Antibody mutations at the interface with a molybdopterin synthase sulfur carrier subunit

A loop arginine stood out at the binding site on the target, the molybdopterin synthase sulfur carrier subunit from unclassified Euryarchaeota, placing a positive charge beside a largely hydrophobic set of strands. All structures and binding outcomes described here were computed, and none was measured.

Target sequence: MRVTVRLMGPYKRAAGIDGDVALDVREPTLGGVLEALAERFPEAGRKLRRSRGKIDPAVWVVLNDAVLRGATPAHAVKDGDRIAFVPIVGGGLR

Starting antibody Fv: VH: EVQLVQSGAEVKKPGASVKVSCKASGYTFTSYIIYWVRQAPGQGLEWIGEILPVISATNFNEKFKSRATLTVDTSTSTAYLELSSLRSEDTAVYYCARDGGDTYWGQGTLVTVSS VL: DIQMTQSPSSLSASVGDRVTITCKASQNIDNYLAWFQQKPGKAPKGLIRSASTLESGVPSRFSGSGSGTDFTLTISSLQPEDFATYYCQQSGGTSMTFGQGTKVEIK

Predicted complex (target, then binder):
């Protein structure tokens, strides 16, 4: 399945991209999206994750223009979804 | 210092709409969620929804989703709540607040809905 | 929605007392819990975020503990300025919800 990802701030710089990126995702979850990101952009993938595969609490996850509170790697995604990873000061819910 | 300054009190009739503003200063406006909470007289706090200004992404309490609109104007560092189809039970003080790190609150805006 | 139940609804205490307020979530919210203080006619003020992290400028007599479903706000030695209503707030679900509040009164 295919999704569109927007990286912002330090994640955008780490990936070296100038816009949205399309990714082929094997597992239809946020975890699958993060795995595909890490394969293509290893440094950005490392910055987006904490140990044990958890999403960095210093990032907001936005799915199809909606803030996704409580986002976990198990959260479902579908073909054509748009995901944004947005850094925020203080790490959001930390 | 971080400040959230809200627009003044409003008196509305049932069926009307109200738009409350929340002007932010003292921090990078686009980097923090703004959320909205209301408090009816003598009652507790009720979350309405939130907006992430950098991309205008929103999330709503389902109770309000059909009547509430959240917007931002990043050029003036201002967030807006618009609530339509007002009823008397919408009489409350409406607050904006910044999420992400330390929490800051606006001073509140009293909206009174009466016939 | 995740329901938040505070206990007690109100309490009377003296300056210097240790005060404990509890908050119970209807579902696991990990550590996504905040505590707020509100005085009459004023906006709420943040005290604790992420269950146990003190916000800047908050006196060290305030502390938070717990994870999952059971959370506690403690005031180790109550001061005159601490008489207020306290709310917990969860942000671990798809929406935010507040507890109903705990009013802390003199005596």
């Amino acid at each position: 399945m295919r999704v569109t990802v927007r990286l912002m701030g330090p994640y955008k710089r780490a990936a070296g991209i100038d816009g949205d990126v399309a990714l082929d995702v094997r597992e239809p979850t946020l975890g699958g999206v993060l795995e595909a990101l890490a394969e293509r952009f290893p440094e950005a993938g490392r910055k987006l994750r904490r140990s044990r595969g958890k999403i960095d609490p210093a990032v907001w996850v936005v799915l199809n223009d909606a803030v996704l509170r409580g986002a976990t790697p198990a959260h479902a995604v579908k073909d054509g979804d748009r995901i944004a990873f947005v850094p925020i000061v203080g790490g959001g819910l930390r | 210092e971080v400040q959230l300054v809200q627009s003044g009190a409003e008196v509305k009739k049932p069926g009307a709409s109200v738009k409350v503003s929340c002007k932010a200063s003292g921090y990078t406006f686009t980097s923090y969620i703004i959320y909205w909470v209301r408090q009816a007289p003598g009652q507790g706090l009720e979350w309405i929804g939130e907006i992430l200004p950098v991309i205008s992404a929103t999330n709503f309490n389902e109770k309000f989703k059909s009547r509430a609109t959240l917007t931002v104007d990043t050029s003036t560092s201002t967030a807006y709540l618009e609530l339509s189809s007002l009823r008397s039970e919408d009489t409350a003080v409406y607050y904006c607040a910044r999420d992400g790190g330390d929490t800051y609150w606006g001073q509140g805006t009293l909206v009174t809905v009466s016939s | 929605d995740i329901q938040m139940t505070q206990s007690p609804s109100s309490l009377s205490a003296s300056v210097g007392d240790r005060v404990t307020i509890t908050c119970k979530a209807s579902q696991n919210i990990d550590n996504y819990l905040a505590w707020f203080q509100q005085k009459p006619g004023k906006a709420p003020k943040g005290l604790i975020r992420s269950a146990s992290t003190l916000e800047s400028g908050v006196p060290s007599r305030f502390s938070g503990s717990g994870s999952g479903t059971d959370f506690t706000l403690t005031i180790s030695s109550l001061q005159p300025e601490d008489f207020a209503t306290y709310y917990c707030q969860q942000s671990g679900g798809t929406s935010m919800t507040f507890g109903q509040g705990t009013k802390v009164e003199i005596k």

HC and LC mark residues of the antibody's heavy and light chains, and numbering runs sequentially along each chain. In the starting model, target R69 formed salt bridges with HC E50 and HC D99. HC I33, HC L52, HC V54 and HC I55 covered a nonpolar patch made of target M8, W60, V62, V67 and V86. Each mutant was built on the running best and compared with it.

HC N59->P was strongly disfavored by the calculation. The CDR-H2 asparagine had only grazed target V67 and R69, yet the mutant could not be placed reliably on the target. Proline removes the side-chain amide and the backbone NH and restricts the main chain, any of which may have mattered.

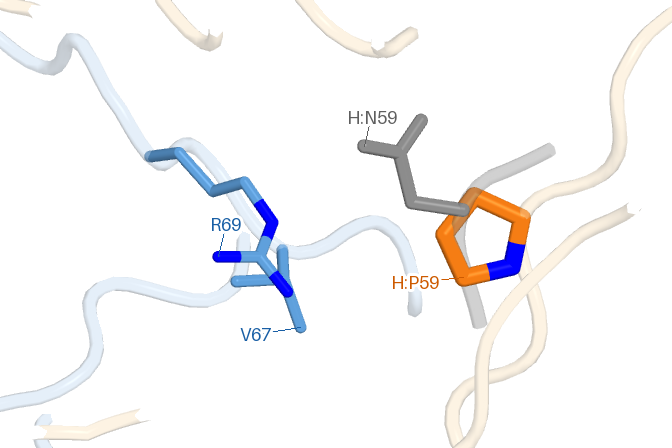
HC N59->P near target V67 and R69, with the old side chain in gray, the new one in orange and target residues in blue. Only one of the repeated predictions is pictured each time, with dashes for its possible hydrogen bonds; the description keeps to bonds found in a majority of the models.

HC D99->E was predicted to boost binding and became the running best. This CDR-H3 position kept its salt bridge with target R69, while the backbone of LC S91 gained a hydrogen bond to target R94. The extra methylene may have let the same charge reach the arginine more comfortably.

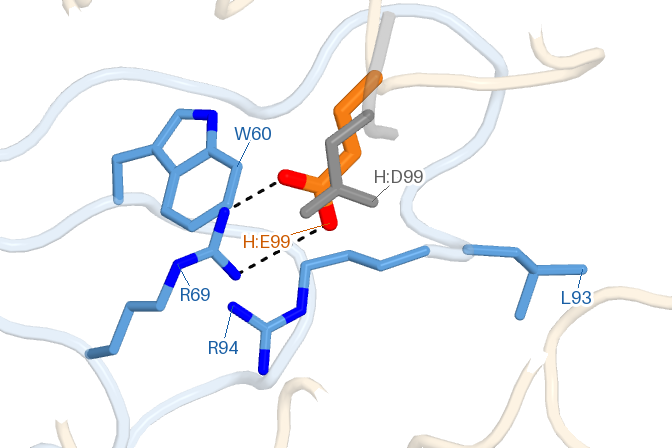
HC D99->E with target W60, R69, L93 and R94.

HC E50->K was expected to hurt binding severely. The CDR-H2 glutamate had rested against target R69 and formed a salt bridge with it, whereas lysine gave no dependable complex. The likely cause was an attraction turned into repulsion between positive charges.

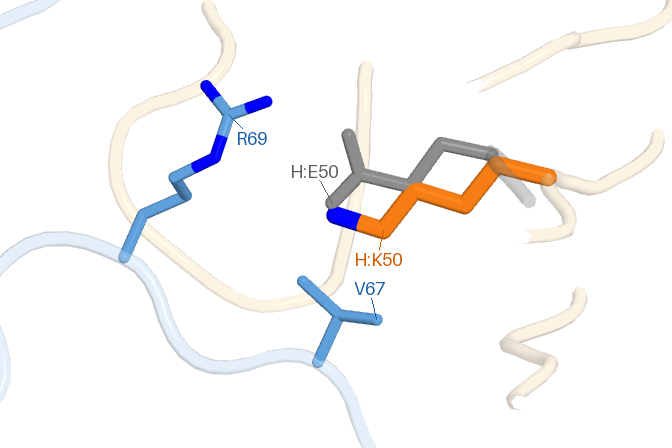
HC E50->K with target V67 and R69.

HC A57->F was predicted to be very harmful. The alanine, in CDR-H2, had sat against target V62 and D65, and no credible bound arrangement emerged with phenylalanine. A space suited to a methyl group probably could not hold an aromatic ring.

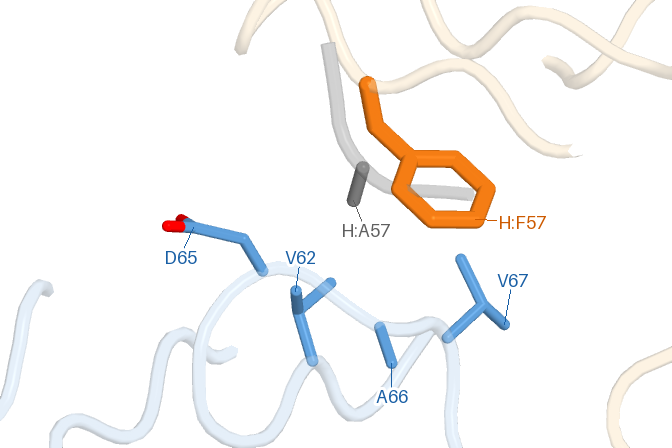
HC A57->F beside target V62, D65, A66 and V67.

HC T58->N was disfavored by the calculation. Both residues made main-chain hydrogen bonds from CDR-H2 to the backbone of target D65 and V67, so the contacts did not explain the decline. The beta-branched threonine may have better supported the extended shape needed for this pairing.

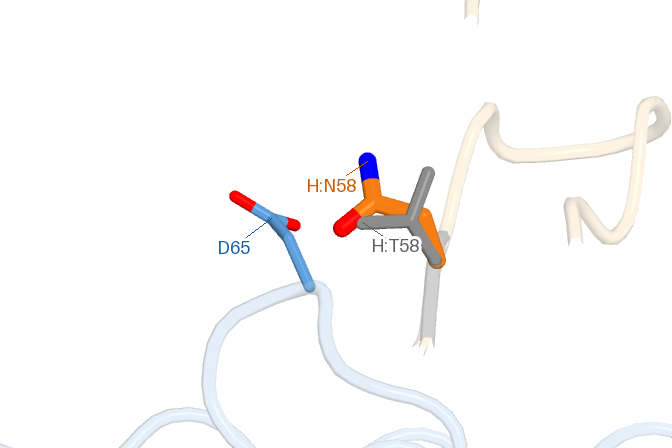
HC T58->N beside target D65.

HC A57->V was predicted to diminish binding sharply. Where alanine had fitted against target V62 and D65, valine left the binding geometry uncertain. Even a modest increase in bulk appeared to be too much.

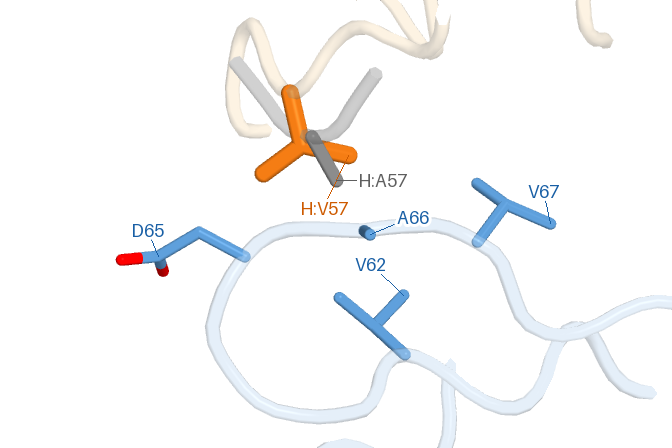
HC A57->V with target V62, D65, A66 and V67.

LC G92->L was expected to help and was carried forward. The CDR-L3 glycine had lightly brushed target G70, and leucine did little more at target R69 and G70. Elsewhere, HC Y32 gained hydrogen bonds to the backbone of target V89 and G91, and HC L52 reached target V67. Packing of HC E50 on target R69 and of LC Y32 on target R94 was lost, as was the backbone bond from HC T58 to target V67. The benefit may therefore have come from a resettling of the whole interface.

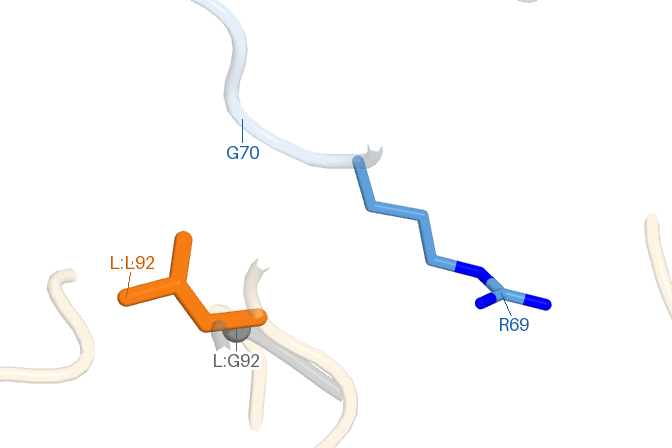
LC G92->L near target R69 and G70, with the old binder superimposed on the new pose.

HC V54->I was predicted to be harmless but no improvement, and was not kept. The CDR-H2 valine had just reached target M8 and V86, while isoleucine lay more fully against target M8. The closer nonpolar contact apparently added little.

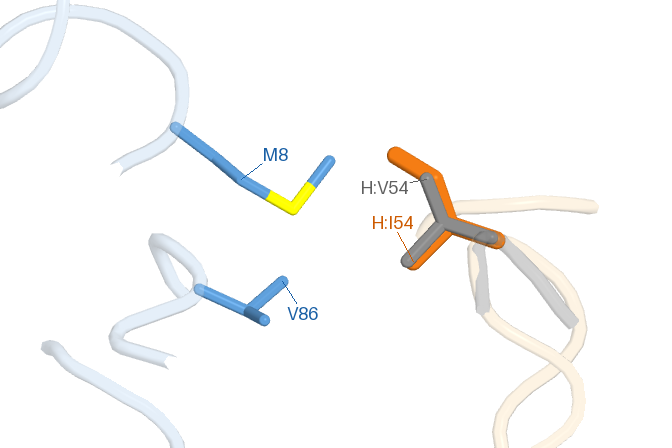
HC V54->I with target M8 and V86.

HC N59->D was expected to hurt badly. In the running best, the asparagine now leaned on target A66 and hydrogen-bonded to the backbone of target V67. Aspartate yielded no reliable complex. Like proline, it lacks a side-chain hydrogen-bond donor, which suggested that the neutral amide mattered.

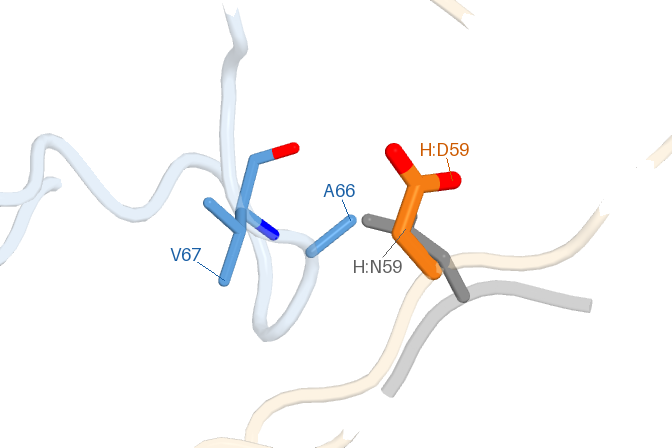
HC N59->D beside target A66 and V67.

HC I33->A was predicted to diminish binding. The CDR-H1 isoleucine had spanned target W60 and V67, but alanine reached only the tryptophan. HC Y32 also lost its bond to target G91, and target R69 exchanged contact with LC Y32 for contacts with LC S91 and LC M96. These gains seemingly did not replace the lost hydrophobic cover.

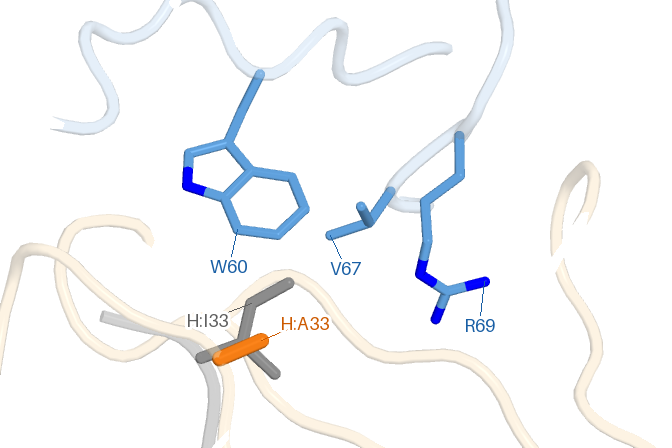
HC I33->A with target W60, V67 and R69.

LC G93->D was heavily disfavored by the calculation. The CDR-L3 glycine had formed a backbone-to-backbone hydrogen bond with target R69, which aspartate scarcely contacted. LC M96 gained packing on that arginine, but LC Y32 lost its packing on target R69 and G70, and HC Y32 its bond to target G91. A complementary charge seemed to be worth less here than the close backbone approach that glycine allowed.

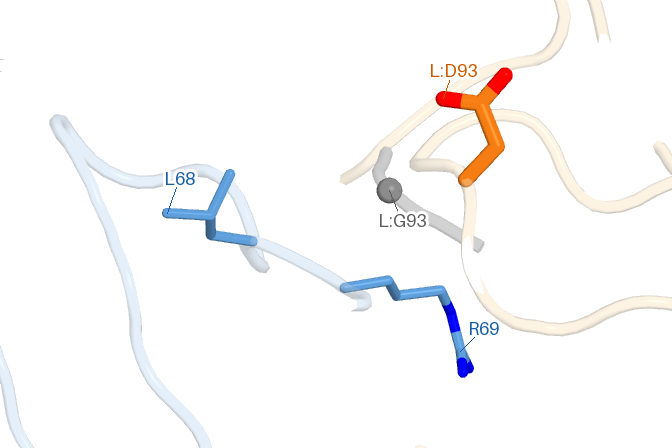
LC G93->D near target L68 and R69.

HC A57->T was predicted to be highly harmful. Threonine kept alanine's contacts with target V62 and D65 and added a hydrogen bond to the backbone of the latter, while HC E99 gained packing on target W60 and R69. However, HC T58 lost its backbone bond to target D65, suggesting that the larger side chain disturbed the neighboring pairing.

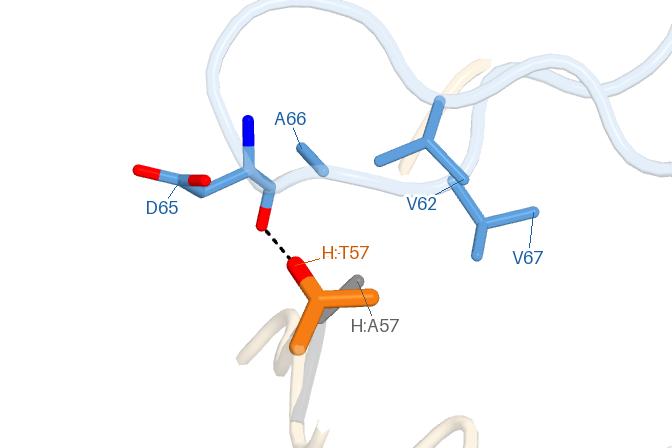
HC A57->T near target V62, D65, A66 and V67.

LC Y32->N was favored by the calculation and became the running best. The CDR-L1 tyrosine had lain against target R69 and G70 and hydrogen-bonded to the glycine's backbone, whereas asparagine only skimmed target G70. Meanwhile, HC Y32 gained packing on target I88, HC V54 on target M8 and HC E99 on target W60. Removing the ring may have let the heavy chain seat more closely.

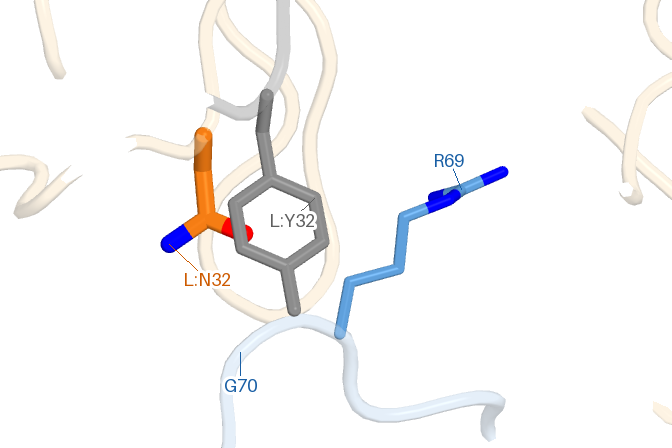
LC Y32->N with target R69 and G70.

HC A57->D was expected to hurt greatly. Alanine had rested on target D65, and the mutant had no well-defined binding mode. Added bulk was again a plausible cause, perhaps compounded by repulsion between the aspartates.

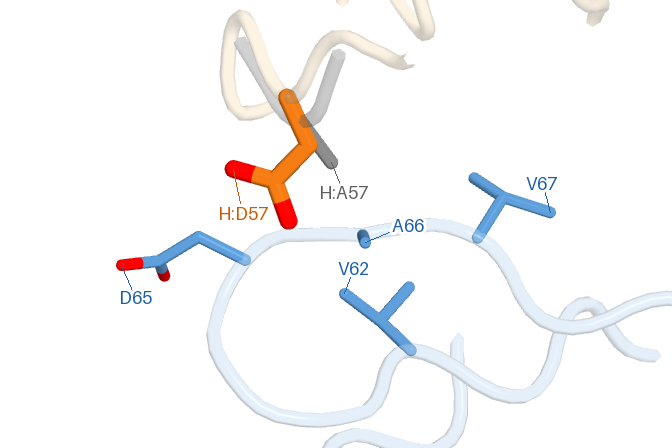
HC A57->D alongside target V62, D65, A66 and V67.

HC S31->V left predicted binding about the same, so serine stayed. Both CDR-H1 residues contacted target I88 and V89 and used their backbone to hydrogen-bond with target W60. Valine lacked serine's bond to the backbone of target V89, a loss its larger nonpolar surface may have offset.

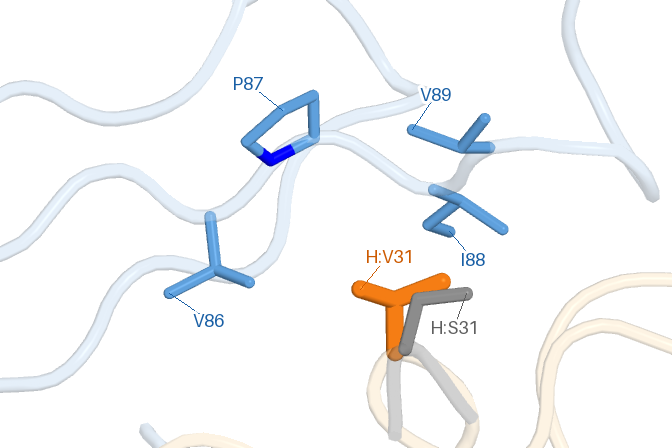
HC S31->V with target V86, P87, I88 and V89.

HC T58->A was predicted to be harmful. The backbone bond to target D65 gave way to a marginal contact, HC N59 lost its bond to target V67, and HC V54 lost its packing on target M8. New packing of HC N59 on target A66, and of LC T94 on target A66 and L68, did not compensate. As with asparagine, losing the beta branch may have loosened this segment.

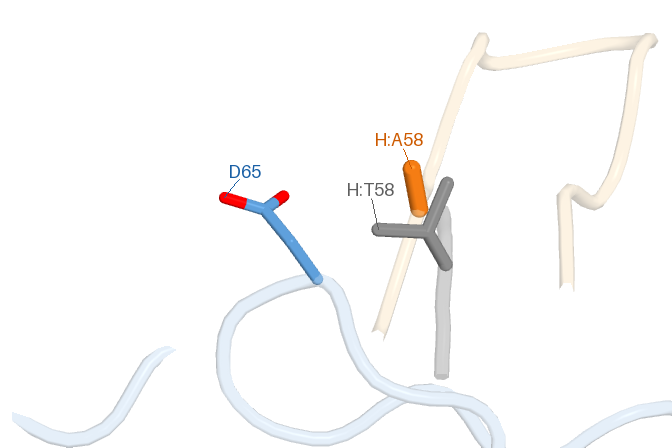
HC T58->A next to target D65.

HC L52->I was predicted to diminish binding steeply. The CDR-H2 leucine had nestled among target W60, V67 and V86, but its isomer gave no trustworthy complex. Because size and hydrophobicity were essentially unchanged, the position of the branch probably decided the fit.

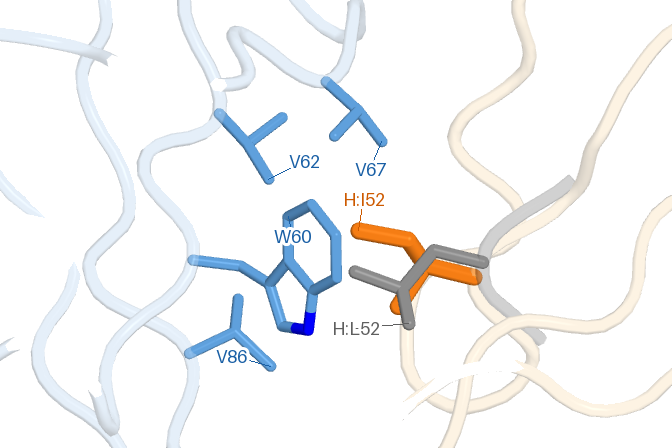
HC L52->I with target W60, V62, V67 and V86.

The best design overall carried HC D99->E + LC G92->L + LC Y32->N. The calculation strongly favored it over the starting antibody and modeled its interface with confidence.

Final sequence: VH: EVQLVQSGAEVKKPGASVKVSCKASGYTFTSYIIYWVRQAPGQGLEWIGEILPVISATNFNEKFKSRATLTVDTSTSTAYLELSSLRSEDTAVYYCAREGGDTYWGQGTLVTVSS VL: DIQMTQSPSSLSASVGDRVTITCKASQNIDNNLAWFQQKPGKAPKGLIRSASTLESGVPSRFSGSGSGTDFTLTISSLQPEDFATYYCQQSLGTSMTFGQGTKVEIK

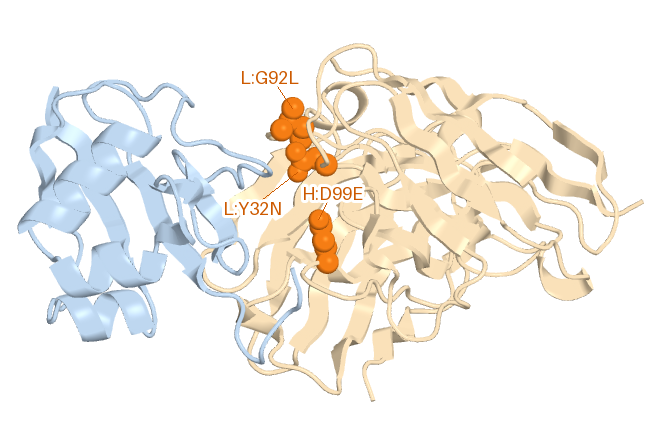
The final complex, with the target in pale blue, the antibody in pale orange and side chains that differ from the start as orange spheres.

The predictions favored a binder that met target R69 with glutamates at HC 50 and HC 99 and with the backbone of a glycine at LC 93. Over target W60 and V67, they favored isoleucine at HC 33 and leucine at HC 52. Along target D65 to V67, they preferred a small alanine at HC 57, a branched threonine at HC 58 and the amide of asparagine at HC 59. Leucine at LC 92 and asparagine at LC 32 were favored near target G70, possibly through indirect effects, while HC 31 and HC 54 each tolerated the one substitution tried. The changes to avoid, according to the predictions, were a positive charge at HC 50, anything larger than alanine at HC 57, shortened or differently branched side chains over target W60, and replacement of the residues that hydrogen-bonded to the target backbone from D65 to R69.